Biochemist: The target is a bacterial DUF2442 domain-containing protein, possibly just one domain of it: MNISDVRPGESAINVFFSEDTLSVDLNDGRTITVPLAWFPRLLHATPGQRENWKICGGGFGIHWPDIDEDLSTAGLLRGAPAPKALSNVA

The starting design is a nanobody, numbered sequentially rather than by an antibody scheme: EVQLVESGGGLVQAGGSLRLSCAASGFTVGSNNMGWYRQAPGKQRVVVASIYKNGETIYPDSVKGRFTISRDNAKNTVYLQMNSLKPEDTAVYYCAKLRSSPDSKTHWGQGTQVTVSS

Folding the sequences together gives this model.
């Protein structure tokens, strides 16, 4: 339940997929859903490869070792595709 | 039906330990992403530990090194070992079955109160 004291704590707590989307739950109660097409390595990965994710960077990063893909919660919140010039989250 | 029943809460002095239990029914804990959350009065419910299907665990910095989530698949139960407790750990602690798809929801237990006195 979200209340007026919502903190913009943007660490990831869960990752799940639909047929064509990636979703990430944040610890502040928000869910970010983006098209898989934004991330070709994830789009073309097997279900097993997609499910083998690890939360990293203190909760601000998600890593898929099988496909060497990294996403940031900041990038997801901004609606940015795979990070190139924007990967400056500590 | 999915049910989660927390137990093990109580009053403890700072520096003490508690172990919370979450008995699950209606699903298999080992096949799901699970978490422990807490909610202090007037605050948002926040995660304090997660255990994922693949066995990996994650903790926020505020509890890392003090709290340990684990599961016993034979008993279909998730645990939270809380050590070196501080007054700021005072909250209602909830067990959660996390979502596996956009069409599913998080399932919550009723919560168990943990109070840490100084």
């Amino acid at each position: 339940m979200n209340i007026s004291d919502v903190r913009p704590g943007e660490s990831a707590i869960n990752v799940f997929f639909s047929e064509d989307t990636l979703s990430v739950d944040l610890n502040d109660g928000r869910t970010i859903t983006v098209p898989l097409a934004w991330f070709p390595r994830l789009l073309h990965a097997t279900p097993g490869q997609r499910e083998n994710w690890k939360i990293c960077g203190g909760g601000f990063g998600i890593h898929w070792p099988d496909i060497d893909e990294d996403l940031s919660t900041a990038g997801l919140l901004r609606g940015a595709p795979a990070p190139k010039a924007l990967s400056n989250v500590a | 039906e999915v049910q989660l029943v927390e137990s093990g809460g109580g009053l403890v002095q700072a520096g003490g330990s508690l172990r919370l239990s979450c008995a699950a029914s209606g699903f298999t804990v080992g096949s799901n992403n699970m978490g422990w959350y807490r909610q202090a009065p007037g605050k948002q419910r926040v995660v304090v530990a997660s255990i994922y299907k693949n066995g990996e665990t994650i903790y926020p910095d505020s509890v890392k090194g003090r709290f340990t989530i684990s599961r016993d698949n034979a008993k279909n139960t998730v645990y939270l070992q809380m050590n070196s407790l501080k007054p700021e750990d005072t909250a209602v602690y909830y067990c959660a079955k996390l979502r596996s798809s956009p069409d599913s929801k998080t399932h919550w237990g009723q919560g168990t109160q943990v109070t840490v006195s100084s």

How does it sit?

Structural biologist: The structures here are modelled, so every binding effect is a prediction rather than a measurement. In CDR2, Y52 lies against target I13, W53 and I55 and hydrogen-bonds to the I13 backbone. Binder I58 also meets target I55, while K53 and E56 form salt bridges with target E51 and K54, respectively. N33 in CDR1 hydrogen-bonds to target N14.

In CDR3, L98 rests on target N14, and P102 on target F16 and S18. Binder R99 makes a backbone hydrogen bond to target N14, leans on F16, pairs with D25 and hydrogen-bonds to T31.

Biochemist: With that as our template, does L98N/P102F hurt binding?

Structural biologist: Yes, it is predicted to hurt. N98 only grazes target I13 and N14, and F102 loses proline's hold on target F16 and S18. New contacts, from V47 to target N27 and from S101 to the target F17 backbone, apparently cannot compensate.

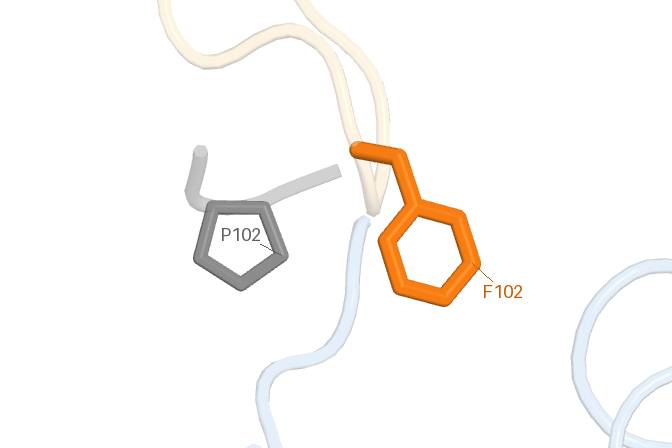
P102F, with the old binder laid onto the new pose, the old side chain gray and the new orange; target residues, otherwise blue, are too distant to draw. Only one of the repeated predictions is pictured each time, with dashes for its possible hydrogen bonds; the discussion ignores those that don't recur across predictions.

Biochemist: Would Y52R/P102L count as affinity-maturing?

Structural biologist: No, it erodes predicted affinity. The pose shifts, and R52 hydrogen-bonds to the backbone of target E51 and W53, keeping contact with W53 but abandoning I13 and I55. L102 finds no steady partner. Either mutation could be responsible.

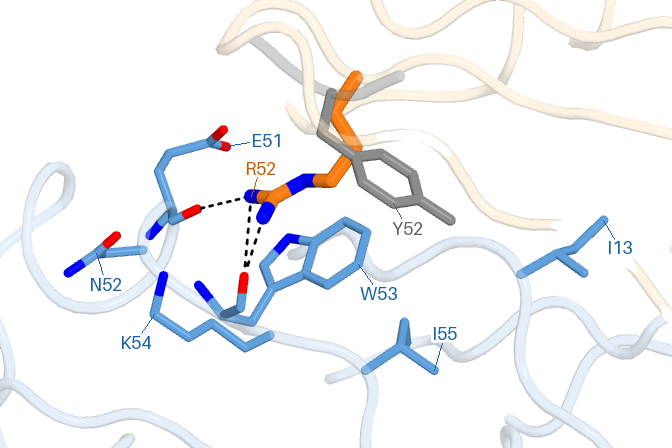
Y52R with target I13, E51, W53 and I55.

Biochemist: Is Y52F/R99H harmful or helpful to the complex?

Structural biologist: Very harmful, by prediction, and no reliable pose emerges. Phenylalanine lacks tyrosine's hydroxyl, while histidine, shorter than arginine and mostly neutral, probably cannot sustain the salt bridge to target D25.

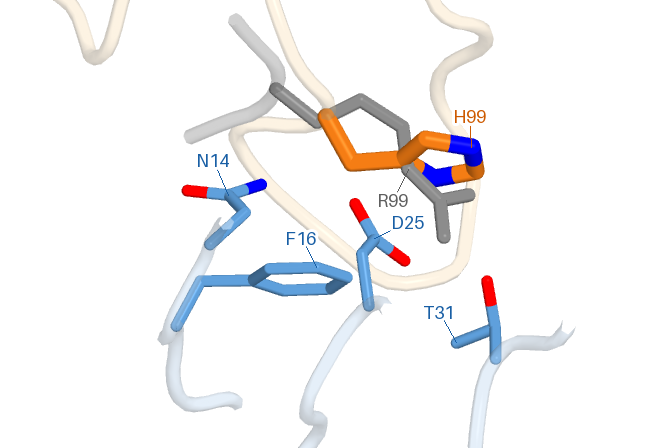
R99H with target N14, F16, D25 and T31.

Biochemist: Does R99N/S101I hurt binding?

Structural biologist: Yes, predicted binding suffers badly. The variant cannot be placed with confidence, so I can only infer why: asparagine lacks the charge and reach that suit target D25 and T31, and isoleucine adds bulk where serine skimmed target F16 and F17.

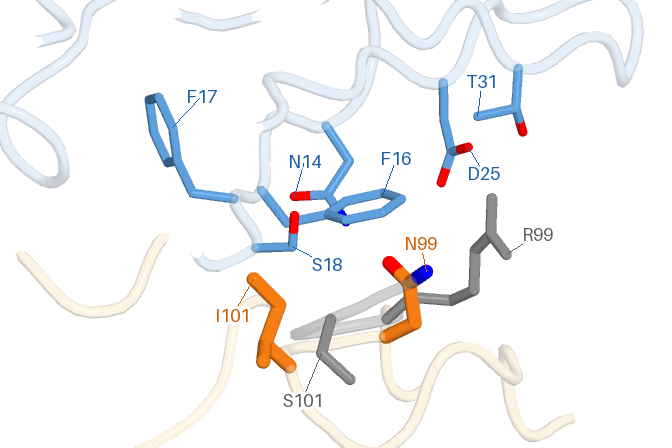
R99N/S101I laid onto the earlier design's pose, with target F16, F17, D25 and T31.

Biochemist: Would S101V alone mature affinity?

Structural biologist: No, computed affinity falls. Serine hardly engages target F16 and F17, yet valine leaves the pose uncertain. Contacts don't explain that; perhaps a branched side chain disturbs the shape of CDR3.

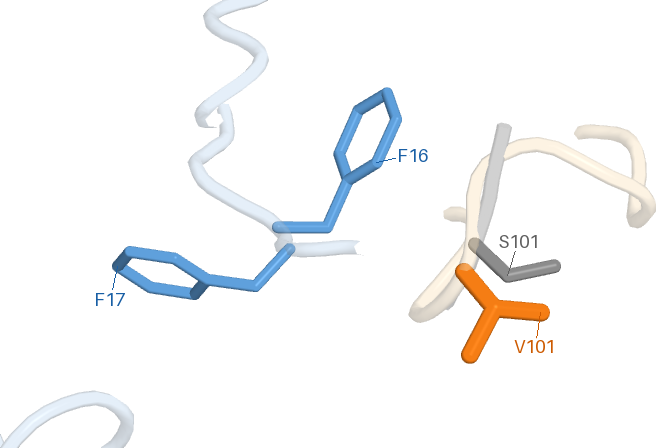
S101V with target F16 and F17.

Biochemist: Is N33H/E56F harmful or helpful?

Structural biologist: Helpful in the model, and it becomes the template. H33 trades the hydrogen bond to target N14 for contact with target W53. F56 gives up the salt bridge to target K54 and only brushes I55. Histidine's ring against tryptophan plausibly helps, but neither mutation is tested alone.

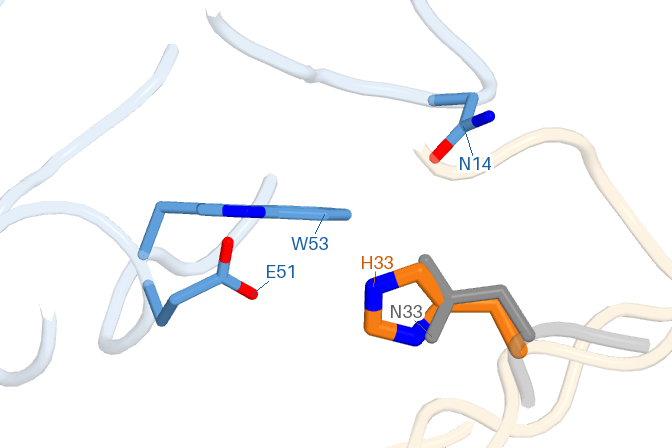
N33H with target N14, E51 and W53.

Biochemist: Does N54I/F56Y hurt binding?

Structural biologist: No, predicted binding is essentially unchanged, so the template stays. Binder position 54 remains peripheral, near target N52. Y56 gains contact with target K54 and a hydrogen bond to the I55 backbone, without any net benefit for the pair.

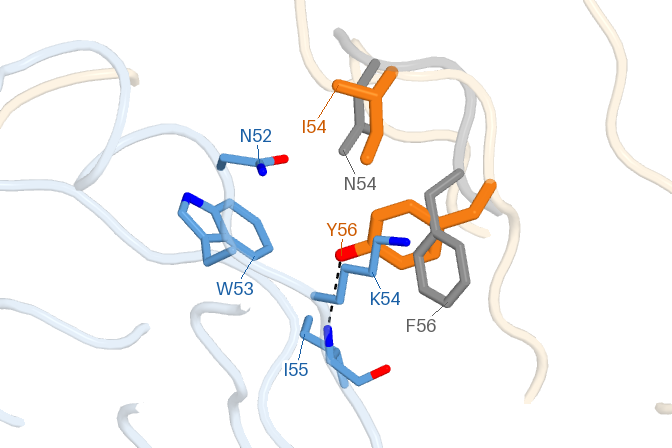
N54I/F56Y with target N52, W53, K54 and I55.

Biochemist: Would F56N/L98Y be considered affinity-maturing?

Structural biologist: Yes, it matures predicted affinity, and both mutations join the template. Leucine reached only target N14, whereas Y98 covers I13 too, as a broad ring can. N56 exchanges a faint contact with target I55 for one with K54. Tyrosine looks the likelier contributor, though this pair cannot establish that.

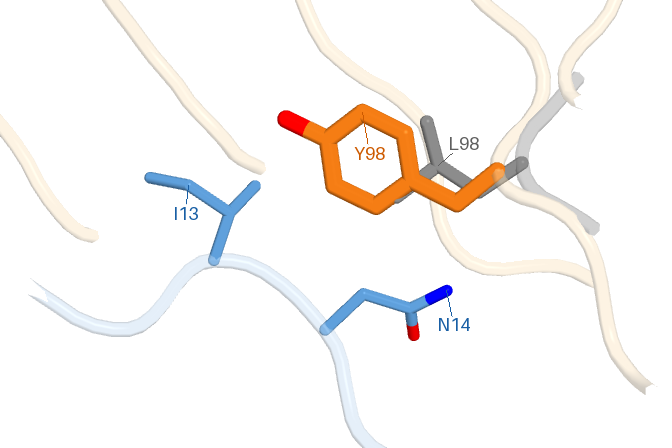
L98Y with target I13 and N14.

Biochemist: Is the reversal, Y98L, harmful or helpful?

Structural biologist: Harmful, the prediction says. Leucine keeps target N14 but loses I13. This isolates position 98: tyrosine itself contributes, probably by covering that hydrophobic isoleucine.

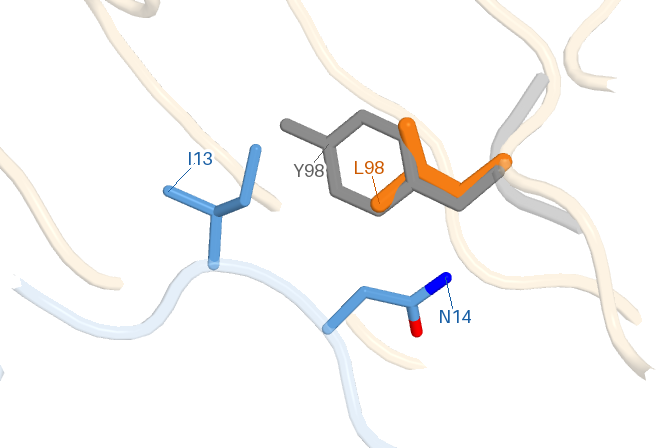
Y98L with target I13 and N14.

Biochemist: Does Y98V hurt binding?

Structural biologist: Yes, modelled binding drops sharply, and there is no trustworthy pose to inspect. Valine is presumably too short to span target I13 and N14 as the ring does.

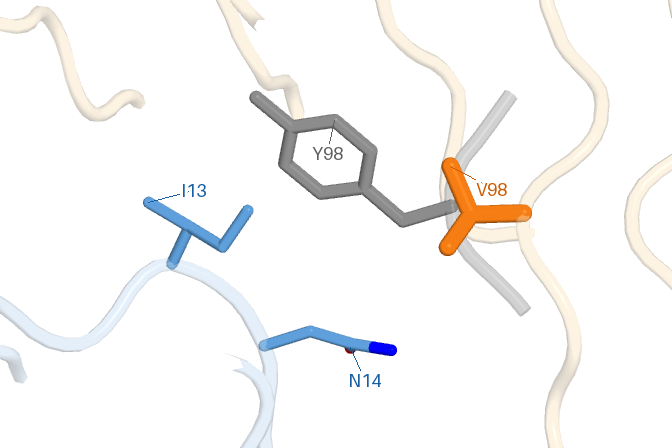
Y98V with target I13 and N14.

Biochemist: Would Y98I/S101Y mature affinity?

Structural biologist: No, expected affinity erodes greatly. I98 retains only target N14, and Y101 merely skims target F16, F17 and E51. Although S104 picks up target F16, P102 loses target F16 and F17, and R99 loses its bond to target T31. That suggests a disturbance across CDR3.

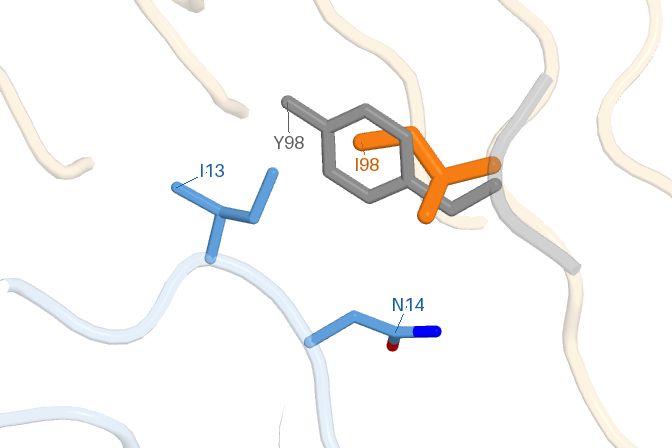
Y98I with target I13 and N14.

Biochemist: Is N56Q harmful or helpful?

Structural biologist: Helpful, by prediction, and Q56 is carried forward. Asparagine scarcely reached target K54; glutamine lies against target I55 and hydrogen-bonds to its backbone. One extra methylene seems to bring the same amide within reach of that strand.

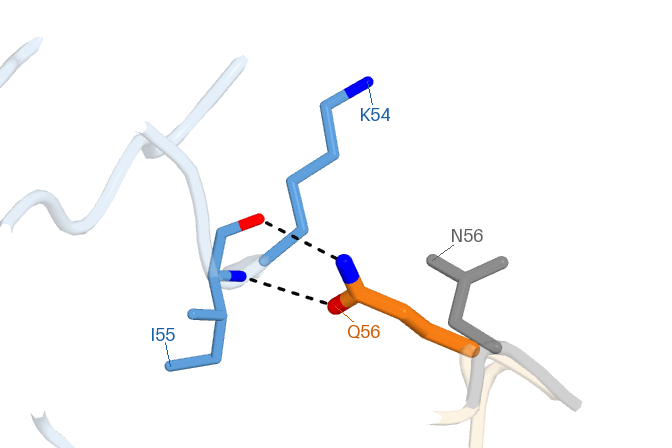
N56Q with target K54 and I55.

Biochemist: Does R99P/P102Y hurt binding?

Structural biologist: Yes, severely in the model, which settles on no dependable pose. Proline at 99 has neither a charge for target D25 nor a backbone NH to donate. Meanwhile, tyrosine replaces the compact proline that rested on target F16, F17 and S18. Both could reshape the loop.

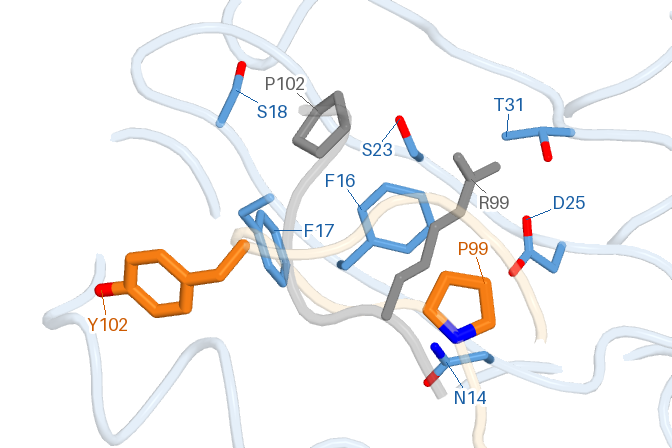
R99P/P102Y with target N14, F16, F17, S18 and D25.

Biochemist: Would G30S/Y52N be affinity-maturing?

Structural biologist: No, predicted affinity falls steeply. Binder position 30 has no lasting target contact either way. N52 hydrogen-bonds to the target W53 backbone but loses tyrosine's packing against I13, W53 and I55, and framework V47 loses target I13 too. The missing ring is my main suspect.

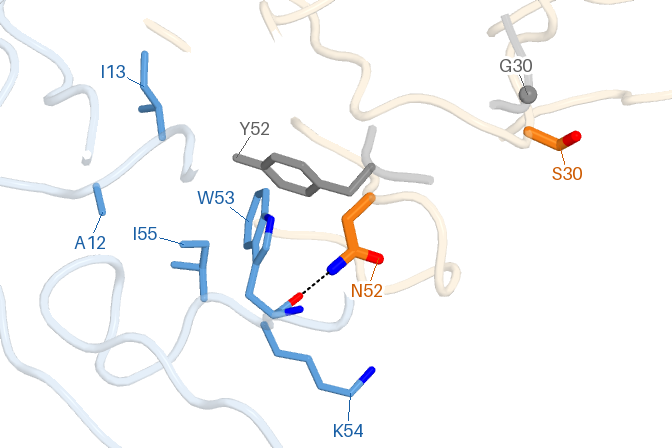
G30S/Y52N with target I13, W53 and I55.

Biochemist: Is H33I/Y52W harmful or helpful?

Structural biologist: Strongly harmful, as computed. The nanobody shifts: I33 meets target A37 instead of W53, while W52 bonds to the target A37 backbone and lies against P40 and L43. Binder R99 also loses target F16. The pair may simply not fit the original site.

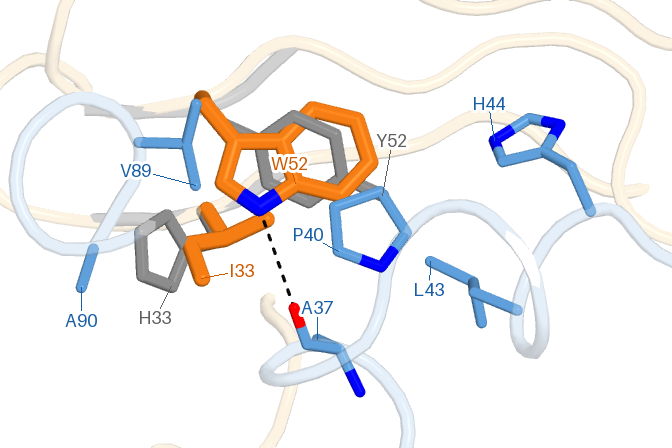
H33I/Y52W, with the old binder laid onto the new pose, near target A37, P40 and L43.

Biochemist: Does R99V hurt binding?

Structural biologist: Yes, the predicted loss is large, and the placement becomes unreliable. This single mutation shows that arginine matters in itself, presumably because valine can neither pair with target D25 nor offer a side-chain hydrogen bond to T31.

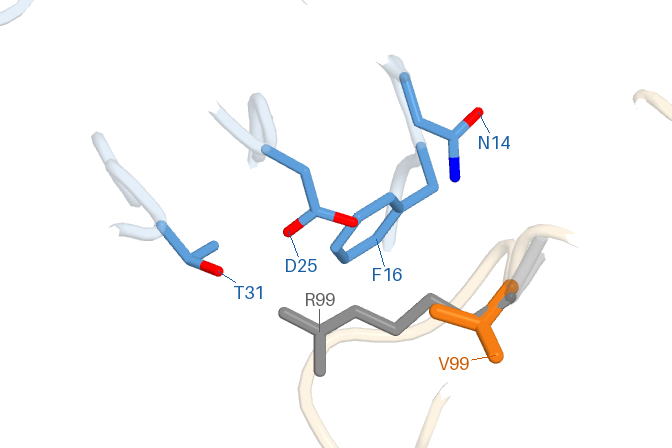
R99V laid onto the earlier design's pose, with target N14, F16, D25 and T31.

Biochemist: Would S101P mature affinity?

Structural biologist: No, it erodes modelled affinity severely. P101 settles against target F16, which serine only grazed, but the pose shifts and P102 loses target F16 and S18. A second consecutive proline may constrain the loop at its neighbour's expense.

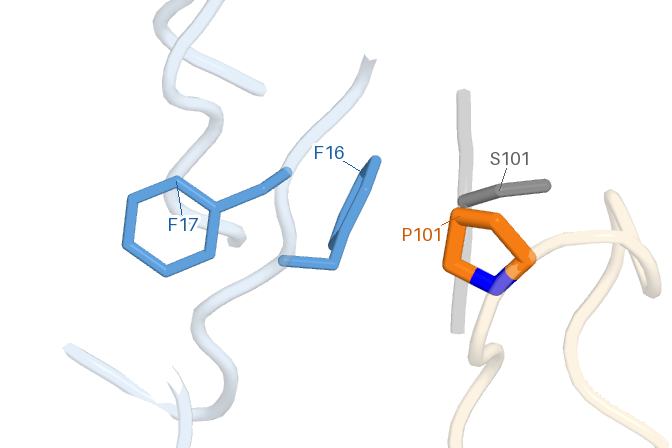
S101P with target F16 and F17.

Biochemist: Is Q56Y harmful or helpful?

Structural biologist: Very harmful, by prediction. Tyrosine keeps the hydrogen bond to the target I55 backbone but leans on K54 instead of I55. Binder Y52 loses its packing against target I13, while V47 gains target N27. Tyrosine looked neutral replacing phenylalanine alongside N54I, so the cost here may be losing glutamine's closer fit.

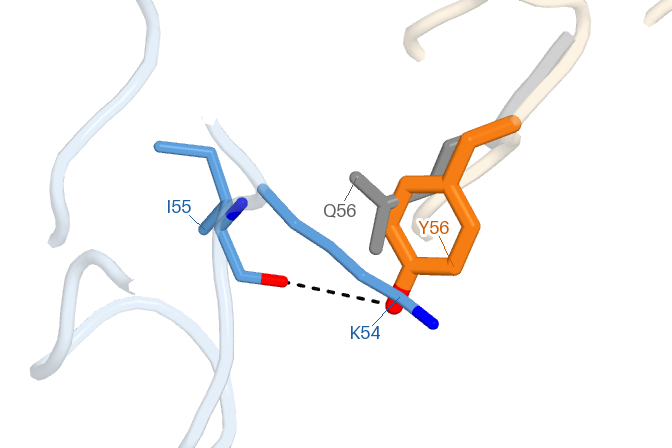
Q56Y with target K54 and I55.

Biochemist: Does Y52K/Q56R hurt binding?

Structural biologist: Yes, predicted binding is far weaker. In a shifted pose, K52 holds only the target W53 backbone, and R56 leaves target I55 for N52. Binder Y37 gains target I13, but Y98 loses it, and the salt bridge from K53 to target E51 breaks. Added positive charges probably suit this largely hydrophobic patch poorly.

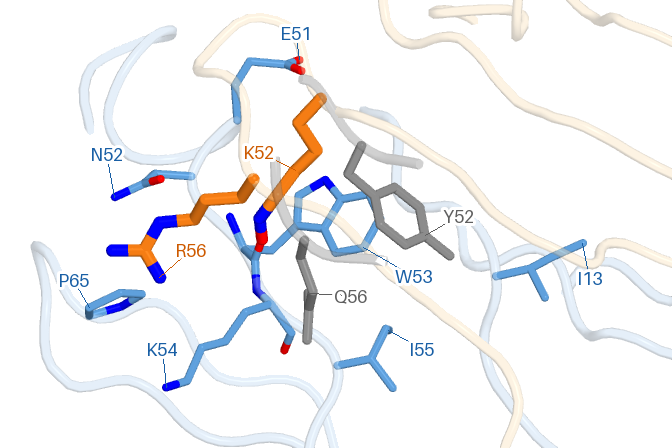
Y52K/Q56R with target I13, E51, N52, W53 and I55.

Biochemist: Which design ranks best overall?

Structural biologist: The template carrying N33H/E56Q/L98Y relative to the start. Its predicted binding is far better, and its interface is confidently modelled. Its sequence is: EVQLVESGGGLVQAGGSLRLSCAASGFTVGSNHMGWYRQAPGKQRVVVASIYKNGQTIYPDSVKGRFTISRDNAKNTVYLQMNSLKPEDTAVYYCAKYRSSPDSKTHWGQGTQVTVSS

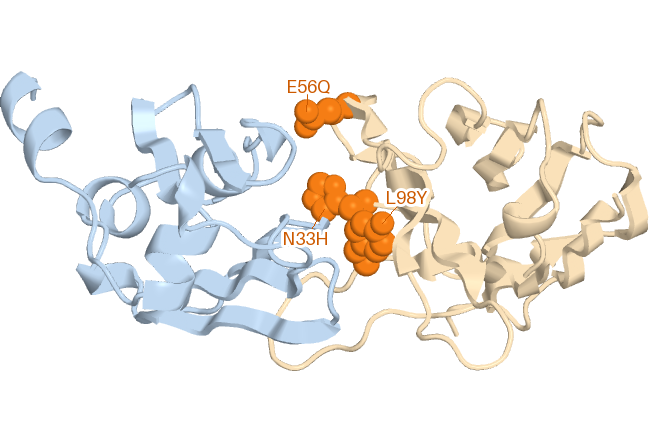
The final complex, target pale blue and binder pale orange, with side chains that differ from the start as orange spheres.

Biochemist: So what does this target want from a binder?

Structural biologist: The predictions favor rings over its hydrophobic patch: Y52 against target I13, W53 and I55, Y98 across target I13 and N14, and, less certainly, H33 on target W53. They also favor polar side chains with enough reach: R99 for target D25 and T31, and Q56 for the target I55 backbone. Binder K53 pairs with target E51, and V47 and I58 add hydrophobic contact, though none of these is varied.

Beside target F16 to S18, they favor keeping a small serine at binder 101 and proline at 102, although P102 changes only in pairs, as does Y52. They argue against shortening R99, aliphatic residues at 98, tyrosine in place of Q56, and bulk or proline at 101. A new contact is seldom worth having if it displaces those already carrying the interface.